Researcher: The target is a bacterial BRCT domain-containing protein, with this sequence: MKDSYLVSDIFDNLSFVFTGSLEKLKRNDAKNIVELNGGRVSSSVSKNTSFLVAGSSAGSKLKKAQELGVKVITEFDFLKMIENE

The starting design is a 92-residue minibinder: EELTEEEIREERRIRRMVRRIIVLIFILFAQDDDPEDIERRLRIFVRIVEEAERRLRRRGGLNRRIARIFRTIFILLGMMMRRVERELRRRQ

Co-folded model of the target and the binder:
Amino acid sequence: MKDSYLVSDIFDNLSFVFTGSLEKLKRNDAKNIVELNGGRVSSSVSKNTSFLVAGSSAGSKLKKAQELGVKVITEFDFLKMIENE
Amino acid sequence: EELTEEEIREERRIRRMVRRIIVLIFILFAQDDDPEDIERRLRIFVRIVEEAERRLRRRGGLNRRIARIFRTIFILLGMMMRRVERELRRRQ
């Protein structure tokens, strides 16, 4: 899904990385949700990453996020961001 | 053109409804492995969105910005419905 199909801009200028297994969503669908709401998803953590969404069995990406000071949230936190905004 | 406070609140309400429906659609596809049940539930989402659009149209609240939001969710629902219809045909 592309920018012309945005449903909101709540994630405008925000970037996400997903790691591990999510409980309710498939990771590709979580990517689609981010993009529908104006955000970006990357496969690797950088200092420009806004949030790491850590599922079960999170690995080296969690460690890198901690080293870079990237905010780490759960899938529940991610879904609450969508609901509350 | 500037939006009134009421128009801003209405747009926010519609965007929130649509965001929630999109999440529910993706959770449905992720957790339900029965395409007949998925199809039935998608039809419920279509009815909910159609009724929401109809109510806004009746009271004059369906501006161009909100109409674009409805167009987007209807396109997504249509794509998801075609996906489940293909799966139903494969099982025949």

Where do they meet?

Modeller: The binder's helix 1 lies across the target's helical residues D29, N32, I33, L36, N37 and I82, reaching the target's loops at V7 to I10 and E23 to L25. The binder's helix 3 adds contacts with the target's Y5 and V7. All these structures and binding effects are computed, and however believable, none is measured.

Researcher: What happens with R to N at position 20 and A to Q at position 30, both in helix 1?

Modeller: Predicted affinity decreases sharply, and no reliable pose emerges. In the parent, the best design so far, R20 grazes the target's E83 and A30 rests on the target's L25. Losing a positive charge near glutamate could matter, as could the longer side chain at 30.

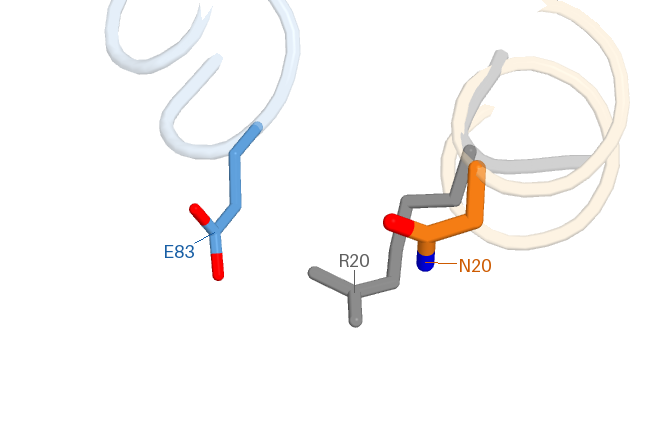
R to N at position 20, laid onto the parent's pose near the target's E83, with the old side chain gray, the new one orange and target residues blue. Dashes in these pictures mark polar contacts in a single prediction; the discussion ignores those that don't recur across predictions.

Researcher: And R to A at position 20, with I to T at position 27?

Modeller: This scores far below the parent, again without a dependable pose. The binder's I27 in helix 1 had packed against the target's K24 and L25, and threonine offers less nonpolar surface. The charge at 20 goes too, so the effects can't be separated.

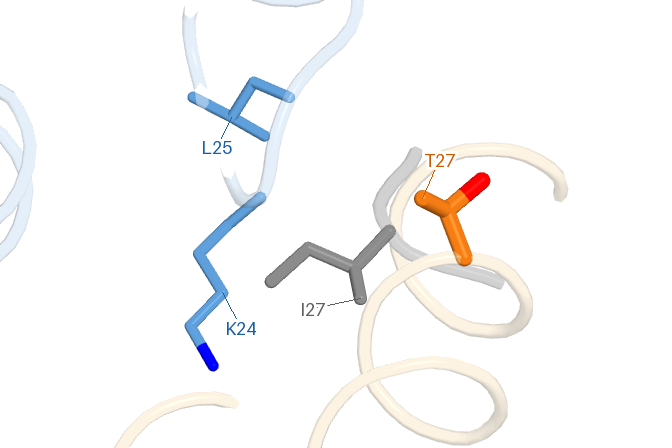
I to T at position 27, with the target's K24 and L25.

Researcher: How about R to A at position 19 and F to I at position 26?

Modeller: Predicted binding is greatly reduced, and the placement becomes uncertain. Both swaps shrink well-connected residues in helix 1. R19 had touched the target's S8, I10 and N37 and hydrogen-bonded to the backbone of its I82 and E85, while the F26 ring lay against the target's D29, N32 and I33. Either loss might be enough.

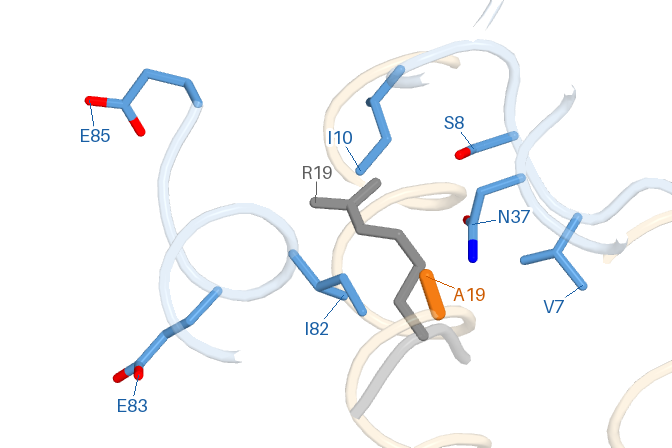
R to A at position 19, with target residues including S8, I10, N37, I82 and E85.

Researcher: In helix 3, what about R to K at position 68 and T to I at position 72?

Modeller: Predicted affinity increases, and this becomes the parent. R68 had no steady contact, whereas K68 packs against the target's S4. I72 meets the target's Y5 and V7 as threonine did, but its hydrocarbon side chain may suit them better. The binder's R20 also gains a hydrogen bond to the target's E83 backbone. Neither swap can take sole credit.

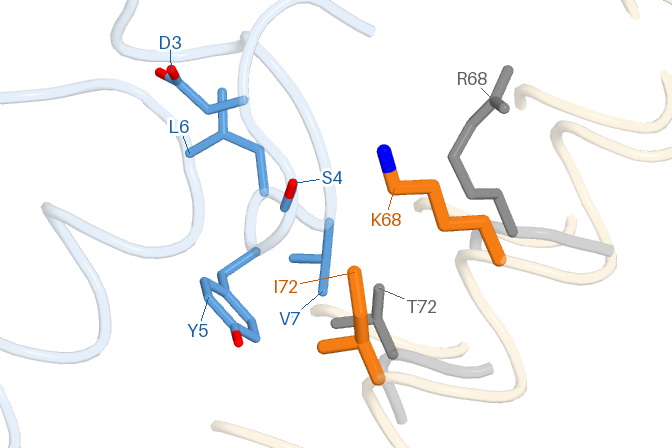
T to I at position 72 and R to K at position 68, beside the target's D3 to V7.

Researcher: Next, F to L at position 26 with Q to E at position 31?

Modeller: The pair scores well below the parent and yields no trustworthy pose. Besides losing the ring at 26, the binder loses the Q31 amide in helix 1, which hydrogen-bonded to the backbone of the target's E23 and K24. This step can't say which matters more.

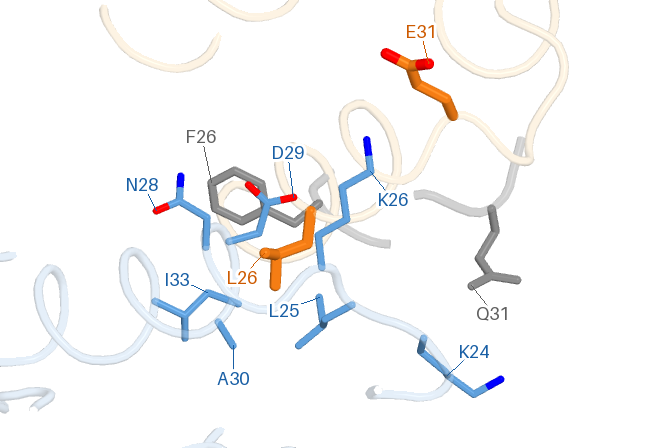
F to L at position 26 and Q to E at position 31, laid onto the parent's pose near the target's K24 to K26, D29 and I33.

Researcher: What does F to L at position 26 do alone?

Modeller: Predicted affinity still decreases steeply, with no settled pose. Leucine keeps the nonpolar character, so the broad, flat ring is probably what suits the target's helix at D29, N32 and I33.

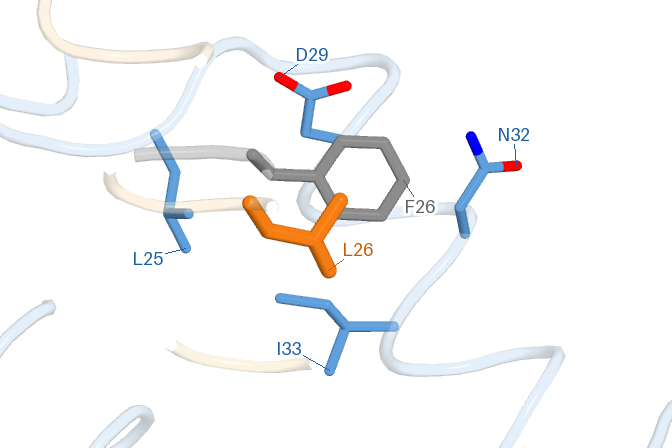
F to L at position 26, with the target's L25, D29, N32 and I33.

Researcher: And R to H at position 16, in helix 1?

Modeller: Predicted binding is heavily reduced, and the binder can't be placed with confidence. R16 only brushes the target's E83 and E85, so direct contact explains little. Histidine is shorter and mostly neutral, and may give up a longer-range attraction to those glutamates.

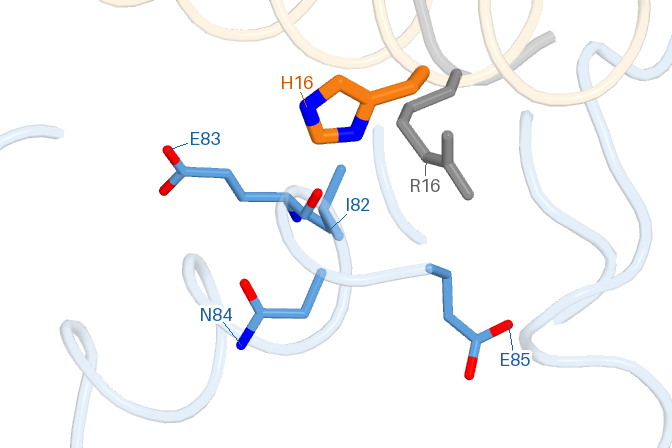
R to H at position 16, with the target's I82 to E85.

Researcher: What about R to G at position 65, in helix 3?

Modeller: It scores far below the parent and loses a reliable pose. R65 had no steady contact with the target, so the contacts don't account for this. Glycine tends to destabilize helices, which is one possible cause.

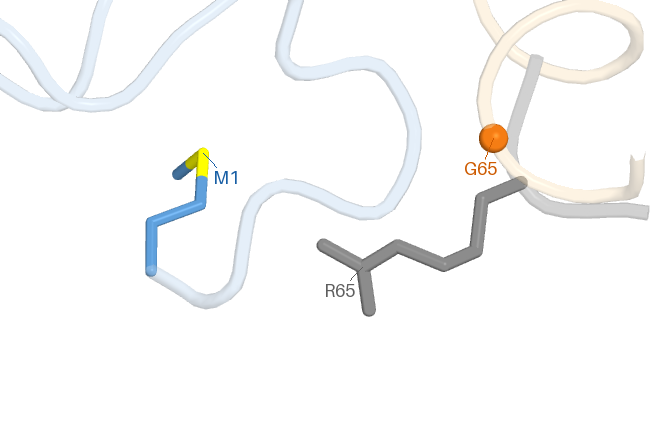
R to G at position 65, with the target's M1.

Researcher: How does R to F at position 19 fare?

Modeller: Predicted affinity decreases markedly, and no convincing pose remains. Phenylalanine supplies bulk, but lacks arginine's charge and can't make its hydrogen bond to the target's I82 backbone. The site appears to need a flexible side chain with a polar tip.

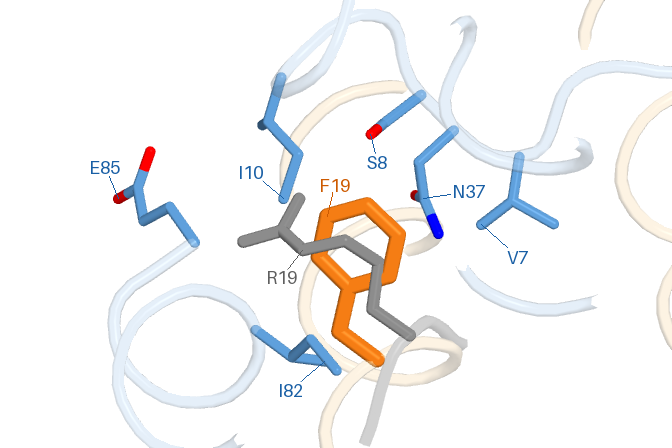
R to F at position 19, with the target's V7, S8, I10, N37, I82 and E85.

Researcher: And A to N at position 30?

Modeller: Predicted binding is improved, and N30 is carried forward. Alanine had simply packed against the target's L25 and K26. Asparagine keeps the K26 contact and trades the other for a hydrogen bond to the target's K24 backbone, a likely source of the gain. Glutamine here came paired with a swap at 20, so it doesn't settle whether amide length matters.

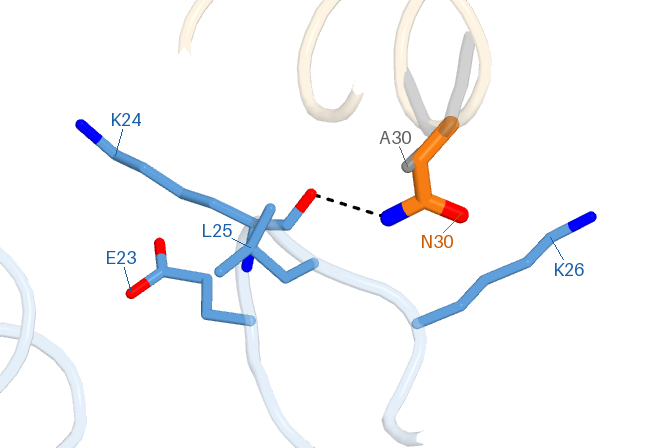
A to N at position 30, with the target's E23 to K26.

Researcher: What does Q to E at position 31 do by itself?

Modeller: The variant scores far below the new parent, with no dependable pose. Glutamate has nearly the same shape, but can't donate hydrogen bonds to the backbone of the target's E23 and K24. It may also be repelled by the E23 side chain.

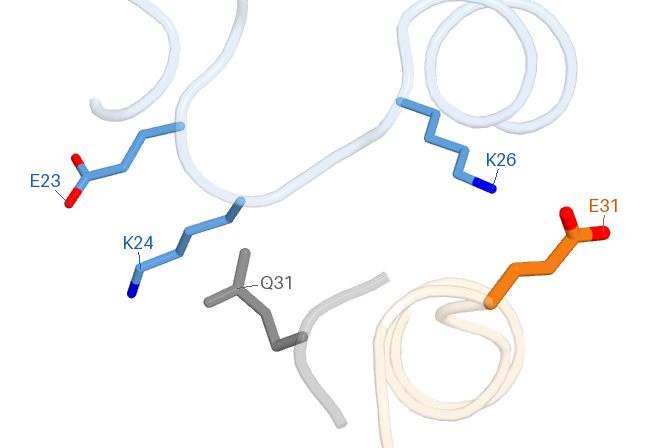
Q to E at position 31, laid onto the parent's pose near the target's E23, K24 and K26.

Researcher: Now R to Q at position 15, with K to R at position 68?

Modeller: Predicted affinity increases, and both swaps enter the parent. In helix 1, Q15 retains arginine's hydrogen bond to the target's V7 backbone and its packing on S8, so those contacts seem not to need a charge. The restored R68 hydrogen-bonds to the target's L6 backbone, where lysine had packed against S4. The binder's R19 also gains a hydrogen bond to the target's S8, while the binder's I22 loses touch with V7. The extra bonds may explain the gain, but neither swap is isolated.

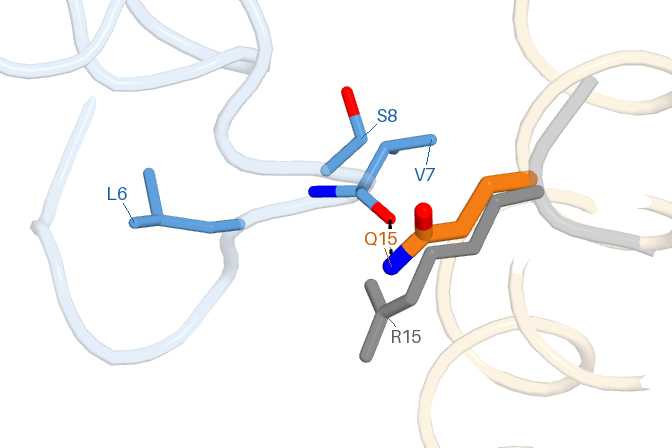
R to Q at position 15, with the target's L6, V7 and S8.

Researcher: What about E to V at position 10 and R to M at position 20?

Modeller: Predicted binding is strongly reduced. Position 10, in helix 1, has no steady target contact before or after. R20 had packed against the target's E83 and hydrogen-bonded to its backbone, and methionine does neither. The binder's R19 also loses its bond to the target's S8, although the binder's I22 regains V7. The contacts point toward position 20.

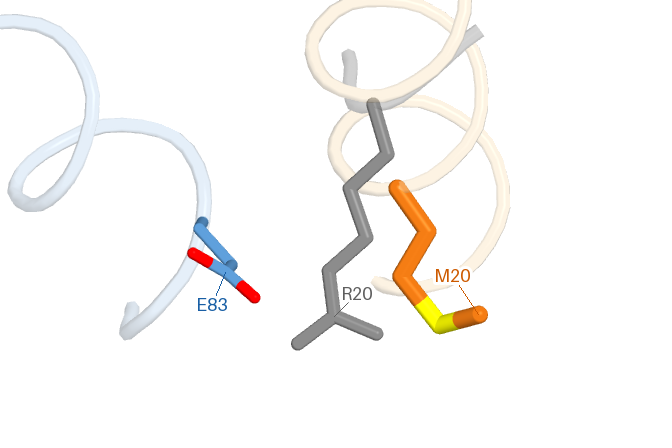
R to M at position 20, with the target's E83.

Researcher: And R to F at position 16 with I to E at position 27?

Modeller: Together they score far below the parent and leave the pose uncertain. Phenylalanine, like histidine earlier, removes a positive charge near the target's E83 and E85. Glutamate puts a charge where isoleucine packed against the target's K24 and L25. Both are plausible liabilities.

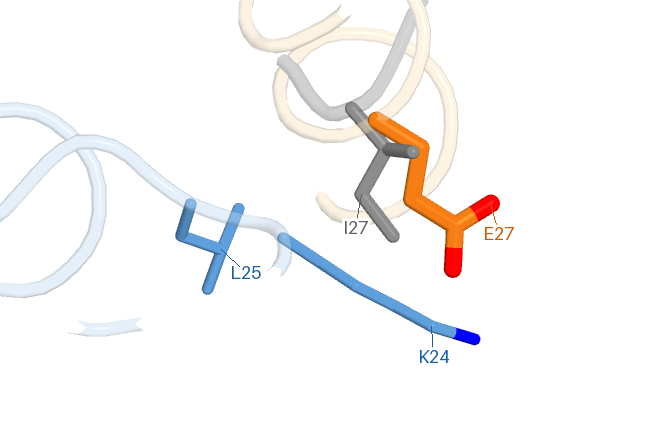
I to E at position 27, laid onto the parent's pose near the target's K24 and L25.

Researcher: How does R to M at position 20 do on its own?

Modeller: Predicted affinity decreases sharply, this time without a reliable pose. A large loss therefore doesn't require the swap at 10. Methionine is long and flexible too, which suggests that arginine's charge and hydrogen bonding are what count beside the target's E83.

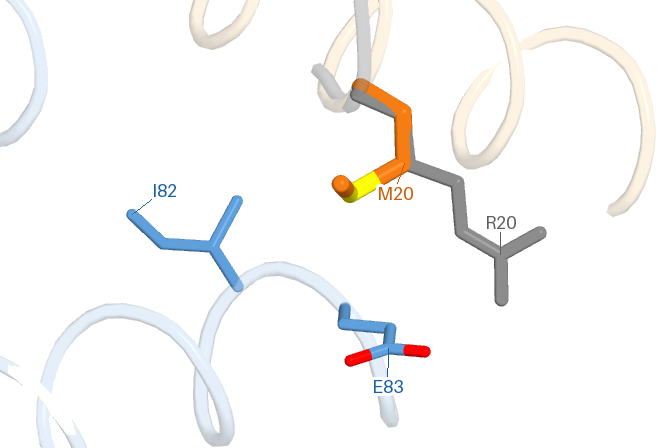
R to M at position 20, with the target's I82 and E83.

Researcher: What about F to Y at position 26 and I to W at position 72?

Modeller: This scores below the parent. Y26 keeps the ring's contacts with the target's D29, N32 and I33. I72 had been packing against the target's Y5 and L6, while the larger W72 reaches Y5, V7 and L36, and the binder's I22 loses its own contact with L36. Tryptophan may crowd that spot, though tyrosine's added hydroxyl could also be responsible.

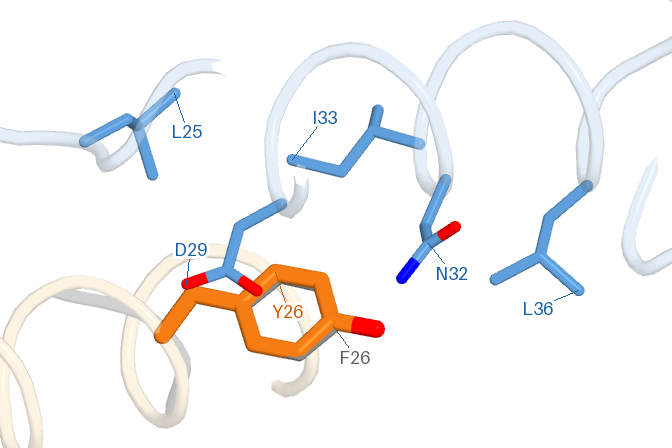
F to Y at position 26, with the target's L25, D29, N32, I33 and L36.

Researcher: And R to L at position 20 with I to L at position 69?

Modeller: Predicted binding is much reduced. L20 still packs against the target's E83 but loses the backbone hydrogen bond. In helix 3, L69 packs against the target's V7, which isoleucine only grazed, the binder's L76 reaches L36, and its R83 forms a salt bridge with D29. However, the binder's R19 and Q31 lose their bonds to the target's S8 and E23, and its I27 leaves L25. The gains on helix 3 apparently can't offset the losses along helix 1.

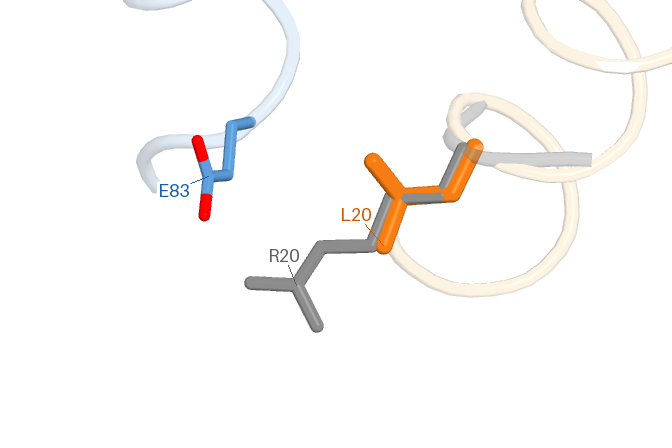
R to L at position 20, with the target's E83.

Researcher: Which design comes out best overall?

Modeller: The parent from step 12, which scores far above the start and has a confidently predicted interface. It carries Q15, N30 and I72, with position 68 back to arginine: EELTEEEIREERRIQRMVRRIIVLIFILFNQDDDPEDIERRLRIFVRIVEEAERRLRRRGGLNRRIARIFRIIFILLGMMMRRVERELRRRQ

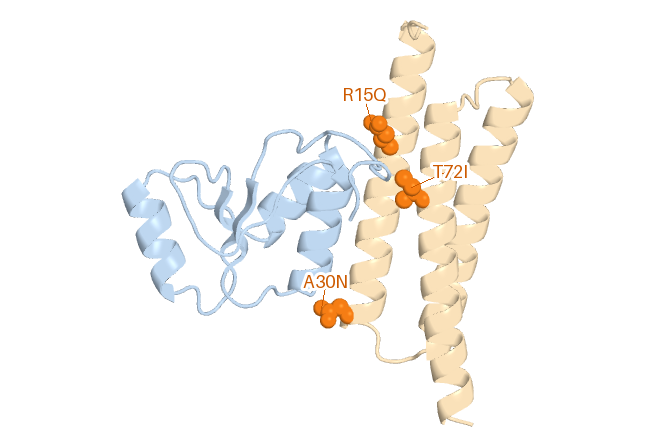
The final complex, with the target pale blue, the binder pale orange and side chains that differ from the start as orange spheres.

Researcher: So what does this target want from a binder?

Modeller: The predictions favor a helix with a nonpolar middle and hydrogen-bond donors on either side, mostly aimed at the target's backbone. In the middle, the binder's F26 lays its ring on the target's D29, N32 and I33, supported by V18, I22, V23 and I27. On one side, the binder's R19 and R20 bond to the target's acidic tail, with R16 close by. On the other, the binder's amides N30 and Q31 bond to the target's K24 and E23. The binder's Q15, R68 and I72 cover the target's Y5 to S8 loop, though their evidence comes from paired swaps.

The predictions argue against replacing the arginines at 16, 19 and 20 with neutral residues, and against leucine at 26, glutamate at 31 and glycine at 65. Less certainly, they disfavor polar side chains at 27 and a bulky one at 72.